Designing an antibody Fv against an ArsR family regulator

How does an antibody grip a surface where acids, bases, neutral polar groups and hydrophobic side chains lie side by side? Each polar group it covers gives up water and needs a partner in return. That is the problem posed by this site on an ArsR family transcriptional regulator from Burkholderiales.

Target sequence: MTSDTLDPLLHQPLRTQIAAYLAGAGEATFSDLKRLLGVSDGNLDAHLKKLLAADYVSARKSGDGPRQQTVYALTANGREALRGYVAALQGLIAFAQPDNAAPEPPDAVRAVKA

Starting Fv: VH: QVQLVQSGAEVKKPGASVKVSCKASGYTFTIQMINWVRQAPGQGLEWMGWIALYDGSTNYAQKVQGRVTMTADTSTSTAYMDLRSLRSDDTAVYYCARLDTSEGLDRMDVWGQGTTVTVSS VL: DIVMTQTPLSLSVTPGQPASISCKSSQSVVRDDDYNRLYWYLQKPGQPPQLLIYKGSNRFSGVPDRFSGSGSGTDFTLKISRVEAEDVGIYYCMQMVLSTPTFGQGTKVEIK

Every structure here, and every gain, loss or tie, is computed rather than measured. Antibody residues are marked VH or VL and numbered sequentially along each chain. Each round is compared with the baseline, the best design so far.

1. Q: What follows from VH Met33→Leu / VH Asp106→Gln / VL Lys55→Asn? A: The design ranks far worse, with no reliable pose. In the baseline, VH Met33 rests against target Asn43, VH Asp106 forms a salt bridge with target Lys34, and VL Lys55 has no steady partner. Losing that bridge is a plausible cause, but the substitutions cannot be separated.

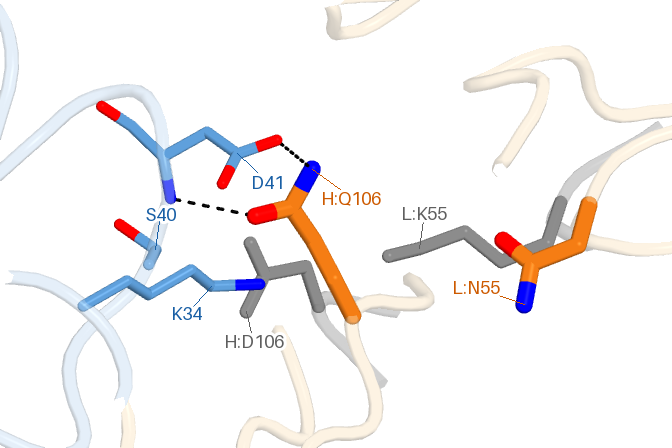
VH Asp106→Gln / VL Lys55→Asn with target Lys34, Ser40 and Asp41, showing old side chains in gray, new ones in orange and target residues in blue. In every panel, a dashed line is a polar contact in that particular model; the text counts only contacts that most of the models share.

2. Q: How does VL Arg31→Ile, in CDR-L1, fare? A: It is predicted to weaken binding greatly. The arginine lies against target Phe30 and pairs with target Asp45, while the variant cannot be placed with confidence. A short, branched isoleucine probably replaces neither the reach nor the charge.

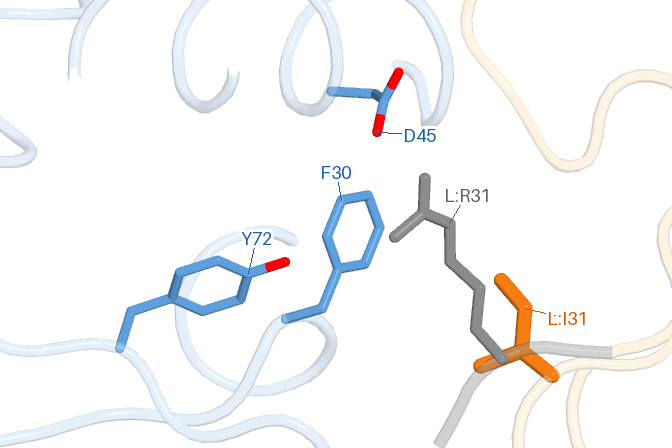
VL Arg31→Ile, overlaid on the earlier pose, with target Phe30, Asp45 and Tyr72.

3. Q: What about VH Asp55→Leu / VL Asp33→Thr / VL Ser99→Glu? A: This ranks far worse, and its pose is uncertain. In the baseline, VH Asp55 hydrogen-bonds to target Gln12 and His47, VL Asp33 to target Ser31, and VL Ser99 to target Asp45 and Lys49. A leucine side chain cannot make such bonds, and glutamate may repel target Asp45; either could contribute.

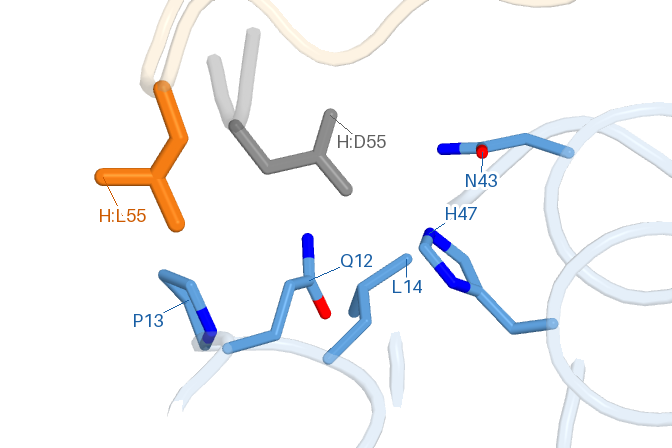
VH Asp55→Leu, overlaid on the earlier pose, with target Gln12, Pro13 and His47.

4. Q: Suppose CDR-H3 takes VH Asp106→Arg alone? A: Predicted binding weakens sharply, and no dependable complex emerges. The aspartate pairs with target Lys34, touches target Ser40 and hydrogen-bonds to the backbone of target Asp41, despite that residue's like charge. Arginine presumably turns attraction to the lysine into repulsion.

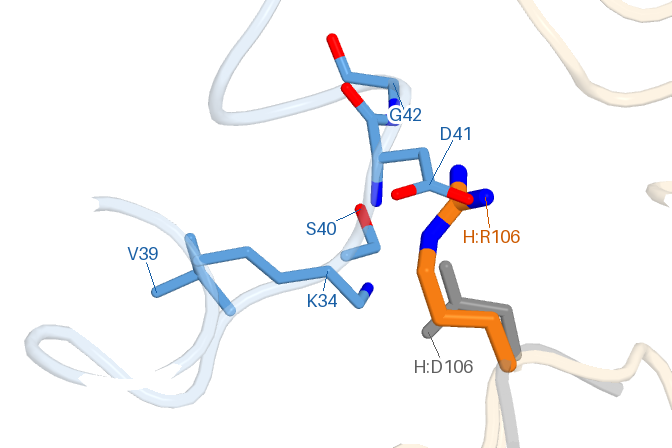
VH Asp106→Arg, overlaid on the earlier pose, with target Lys34, Ser40 and Asp41.

5. Q: Where does VL Arg37→His, in CDR-L1, leave the design? A: It ranks worse. The arginine lies against target Asp41 in a salt bridge, and the variant has no trustworthy pose. Histidine, shorter and mostly neutral, is probably a poor partner for that carboxylate.

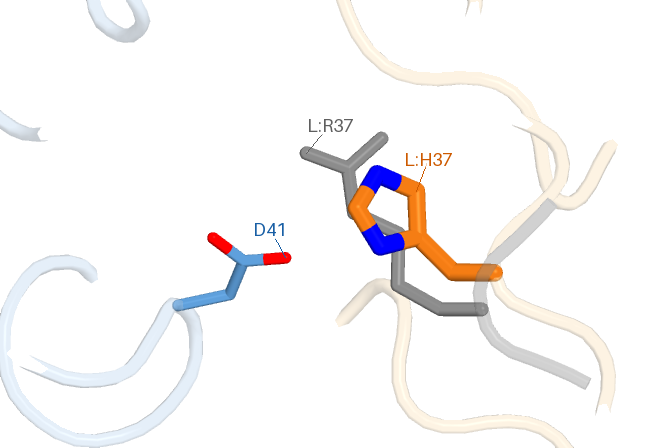
VL Arg37→His with target Asp41.

6. Q: What comes of VH Tyr54→His / VH Asp55→Glu / VL Arg31→Val? A: The combination ranks far worse and yields no convincing pose. It alters the packing of VH Tyr54 on target Leu14 and Val39, lengthens the acid facing target Gln12 and His47, and removes the arginine beside target Phe30 and Asp45. Valine resembles the isoleucine of round 2, which makes it a suspect, though it is not tested alone.

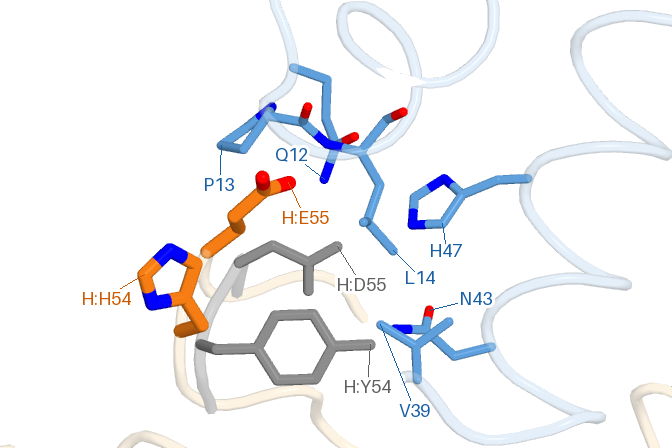
VH Tyr54→His / VH Asp55→Glu, overlaid on the earlier pose, with target Gln12, Leu14, Val39 and His47.

7. Q: What does VH Met33→Asp do in CDR-H1? A: It is predicted to strengthen binding and becomes the baseline. Methionine's packing on target Asn43 gives way to a hydrogen bond with target Ser40, suggesting that a short acceptor suits this polar spot. VH Ala52 now meets target Asn43, and VL Asp32 meets target Phe30. In exchange, VH Ser57 loses its bond to target Asn43, and VL Ser99 leaves target Ala46.

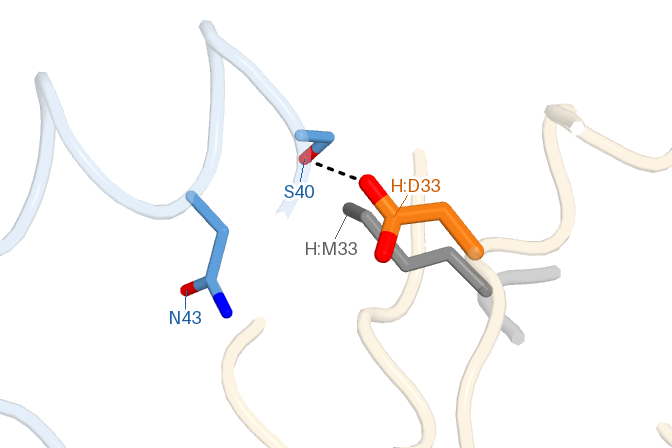
VH Met33→Asp with target Ser40 and Asn43.

8. Q: How does VH Asp33→His / VH Ala52→His compare? A: It ranks worse. Both histidines hydrogen-bond to target Asn43 and add packing, but the bond to target Ser40 disappears. So do the bonds from VH Asp55 to target His47 and from VL Asp32 to the backbone of target Phe30. The larger rings may displace interactions worth more than those they add.

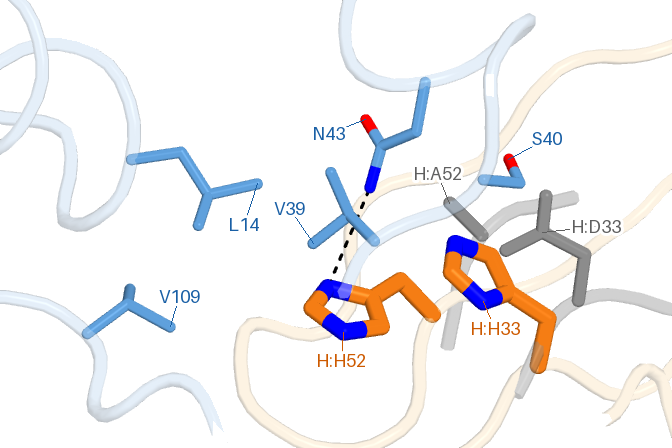
VH Asp33→His / VH Ala52→His with target Leu14, Val39, Ser40 and Asn43.

9. Q: And VH Thr101→Asn / VH Gly104→Ala / VL Asp33→Gly? A: The ranking is about level, so the baseline stays. VH residue 101 still rests on target Ser40, and VH residue 104 still only grazes target Lys34. VL Gly33 gives up the hydrogen bond to target Ser31 and brushes the target loop from Pro66 to Gln68. New bonds elsewhere, including VL Asp32 to the backbone of target Thr70, may compensate.

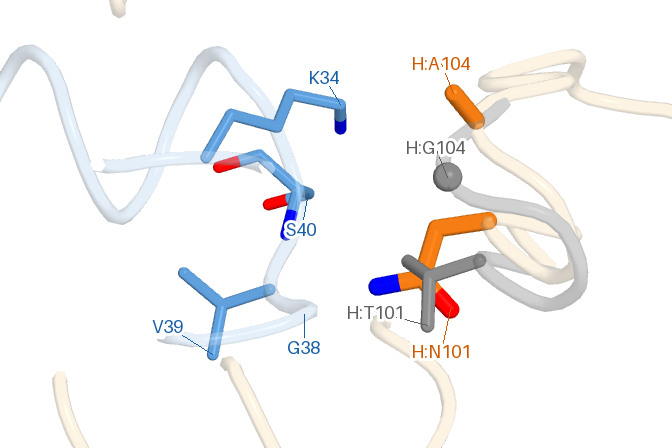
VH Thr101→Asn / VH Gly104→Ala with target Lys34, Val39 and Ser40.

10. Q: What happens with VH Tyr54→Leu / VH Gly104→Tyr / VL Ser99→Arg? A: Binding is predicted to weaken. VH Leu54 keeps contact with target Leu14 but lacks the bond that tyrosine makes to target Gln17 in this baseline, and VH Tyr104 leans on target Lys34. VL Arg99 gains a salt bridge to target Asp45 yet sits near target Lys49. Repulsion there may contribute, as may the contacts VL Asp32 loses with target Phe30 and the backbone of target Ser31.

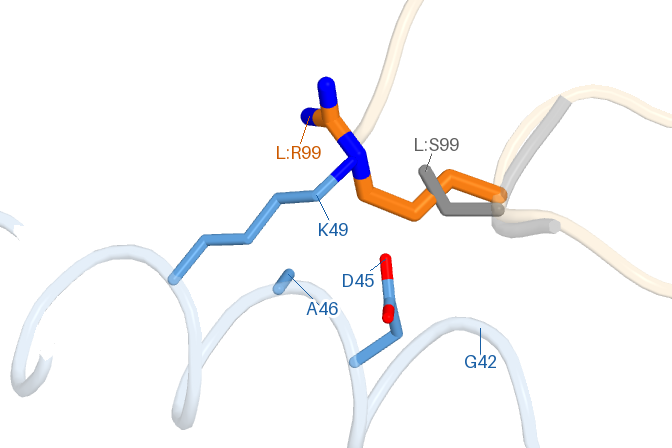
VL Ser99→Arg with target Gly42, Asp45, Ala46 and Lys49.

11. Q: What is the effect of VH Tyr54→Phe, in CDR-H2? A: Predicted binding is essentially unchanged, and tyrosine stays. The hydrogen bond to target Gln17 goes, while the ring keeps target Leu14 and also reaches target Val39. The hydroxyl appears dispensable on this hydrophobic patch.

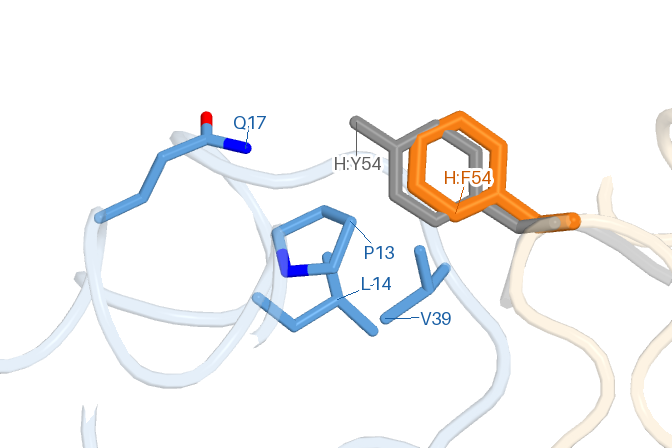
VH Tyr54→Phe with target Leu14, Gln17 and Val39.

12. Q: How does the design respond to VH Ile31→Gln / VH Thr101→Asn / VL Arg31→Phe? A: It ranks better, and all three enter the baseline. VL Phe31 gives up the salt bridge to target Asp45 but stays against target Phe30, and VL Leu98 now contacts both. VH Asn101 touches target Val39 as well as Ser40, while VH residue 31 has no steady partner before or after. An aromatic ring may cover target Phe30 as isoleucine could not, but no substitution can take sole credit.

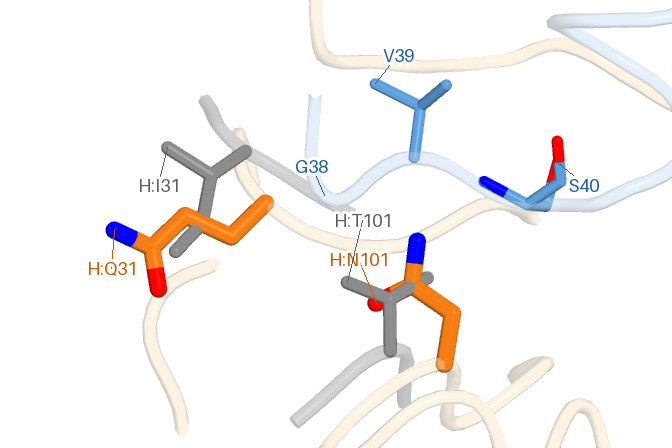
VH Ile31→Gln / VH Thr101→Asn with target Gly38, Val39 and Ser40.

13. Q: What does VH Asp106→Lys bring? A: A far worse ranking, with no credible pose. The baseline aspartate still pairs with target Lys34 and bonds to the backbone of target Asp41. As with arginine in round 4, a positive charge facing the target's lysine is the likely trouble.

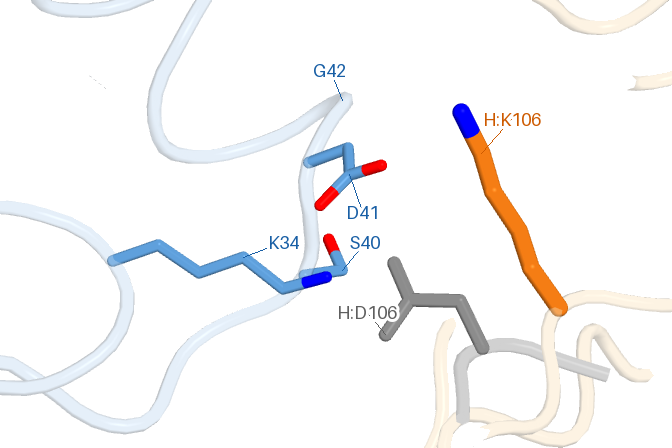
VH Asp106→Lys with target Lys34, Ser40 and Asp41.

14. Q: Where does VH Asp55→Thr / VL Val97→His land? A: It ranks far worse, and the complex cannot be modelled reliably. VH Asp55 bonds to target Gln12 and His47, whereas VL Val97, in CDR-L3, only skims target Asp41. Threonine may fail to sustain those bonds, or histidine may crowd the interface.

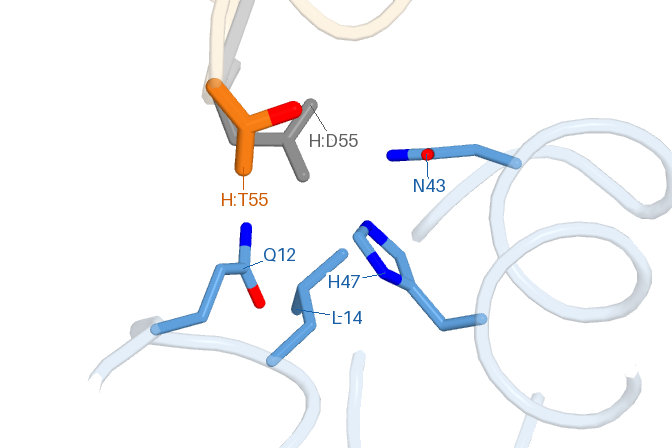
VH Asp55→Thr, overlaid on the earlier pose, with target Gln12, Asn43 and His47.

15. Q: What if CDR-L1 carries VL Asp32→Arg? A: This is predicted to weaken binding substantially. The aspartate hydrogen-bonds to the target backbone at Phe30, Ser31 and Thr70, and also engages target Gln69 and the target Ser31 side chain. Arginine keeps only packing on target Phe30, which VL Leu98 no longer touches. The site seems to need a compact acceptor, and arginine is a long donor.

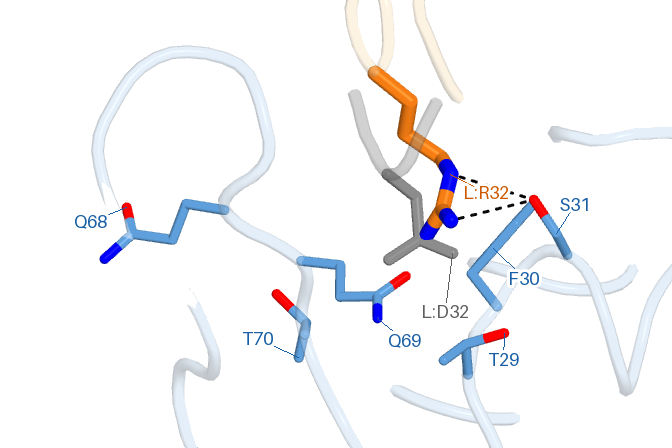
VL Asp32→Arg with target Phe30, Ser31, Gln69 and Thr70.

16. Q: How about VH Asp55→Tyr / VH Gly104→Gln / VL Ser99→Tyr? A: The variant ranks far worse, and its placement is unresolved. In the baseline, VH Asp55 bonds to target Gln12 and His47, VL Ser99 fits against target Gly42 and bonds to target Asp45, and VH Gly104 hardly reaches target Lys34. The tyrosines may be too bulky, though the blame cannot be divided.

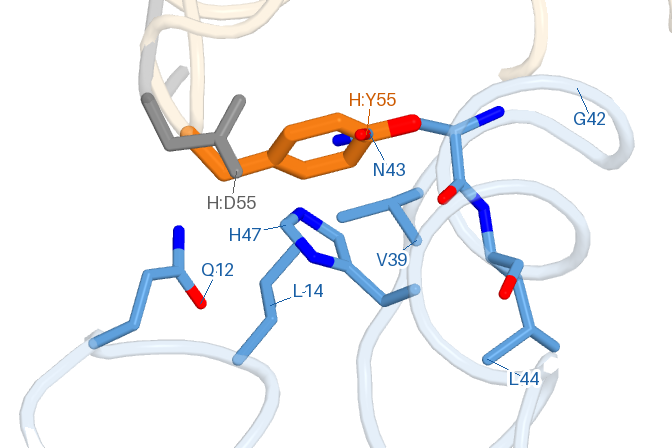
VH Asp55→Tyr, overlaid on the earlier pose, with target Gln12, Leu14, Asn43 and His47.

17. Q: What results from VH Tyr54→Ile / VH Asp106→Glu? A: The pair is predicted to strengthen binding and is kept. VH Ile54 holds target Val39 but lets go of target Leu14. VH Glu106 preserves the salt bridge to target Lys34 and the bond to the backbone of target Asp41, and now packs against both residues. Elsewhere, VH Asp55 bonds to target Asn43 and VL Asp32 pairs with target Lys61. The longer acid may fit more snugly, but neither substitution is tested alone.

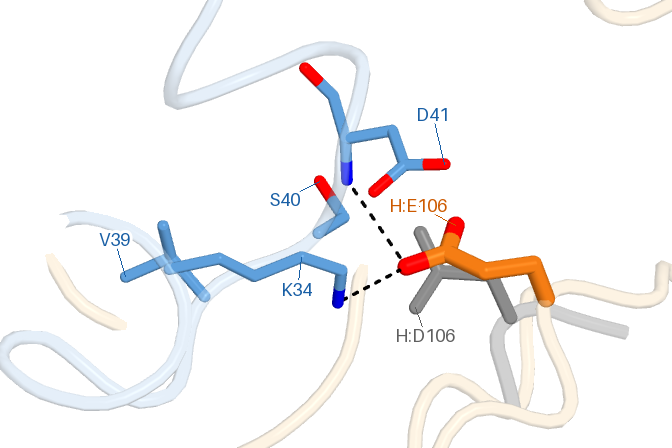
VH Asp106→Glu with target Lys34, Val39, Ser40 and Asp41.

The best design is that of round 17, which ranks far better than the start and has a confidently predicted interface. It carries VH Ile31→Gln / VH Met33→Asp / VH Tyr54→Ile / VH Thr101→Asn / VH Asp106→Glu / VL Arg31→Phe.

Final Fv: VH: QVQLVQSGAEVKKPGASVKVSCKASGYTFTQQDINWVRQAPGQGLEWMGWIALIDGSTNYAQKVQGRVTMTADTSTSTAYMDLRSLRSDDTAVYYCARLDNSEGLERMDVWGQGTTVTVSS VL: DIVMTQTPLSLSVTPGQPASISCKSSQSVVFDDDYNRLYWYLQKPGQPPQLLIYKGSNRFSGVPDRFSGSGSGTDFTLKISRVEAEDVGIYYCMQMVLSTPTFGQGTKVEIK

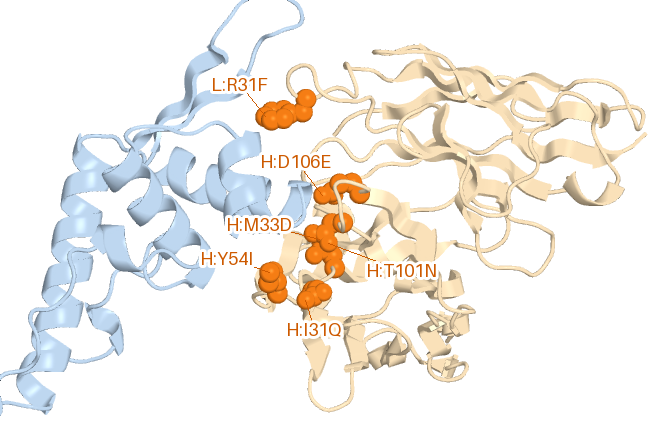
The whole final complex, with the target in pale blue, the binder in pale orange and side chains that differ from the start as orange spheres.

What, then, does this target want? The predictions favor well-placed carboxylates: an acid at VH 106 for target Lys34 and the backbone of target Asp41, VH Asp33 for target Ser40, and VL Asp32 beside target Lys61, Gln69 and Thr70. Single substitutions support each position. VH Asp55, bonding to target Gln12, Asn43 and His47, also looks important, although it is only ever replaced alongside other residues. Positive charge is favored at VL Arg37, opposite target Asp41.

Around these polar anchors, the models favor hydrophobic cover. VH Trp50 lies on the target helix at Gly42, Asn43 and Ala46, VH 54 accommodates tyrosine, phenylalanine or isoleucine near target Val39, and VL Phe31 and VL Leu98 meet target Phe30. A small polar residue seems to suit VL 99, between target Asp45 and Lys49.

The predictions disfavor a base at VH 106, arginine at VL 32, histidine at VL 37 and a short branched side chain at VL 31. Less certainly, they discourage added bulk at VL 99 and paired histidines at VH 33 and 52, even where these make new contacts.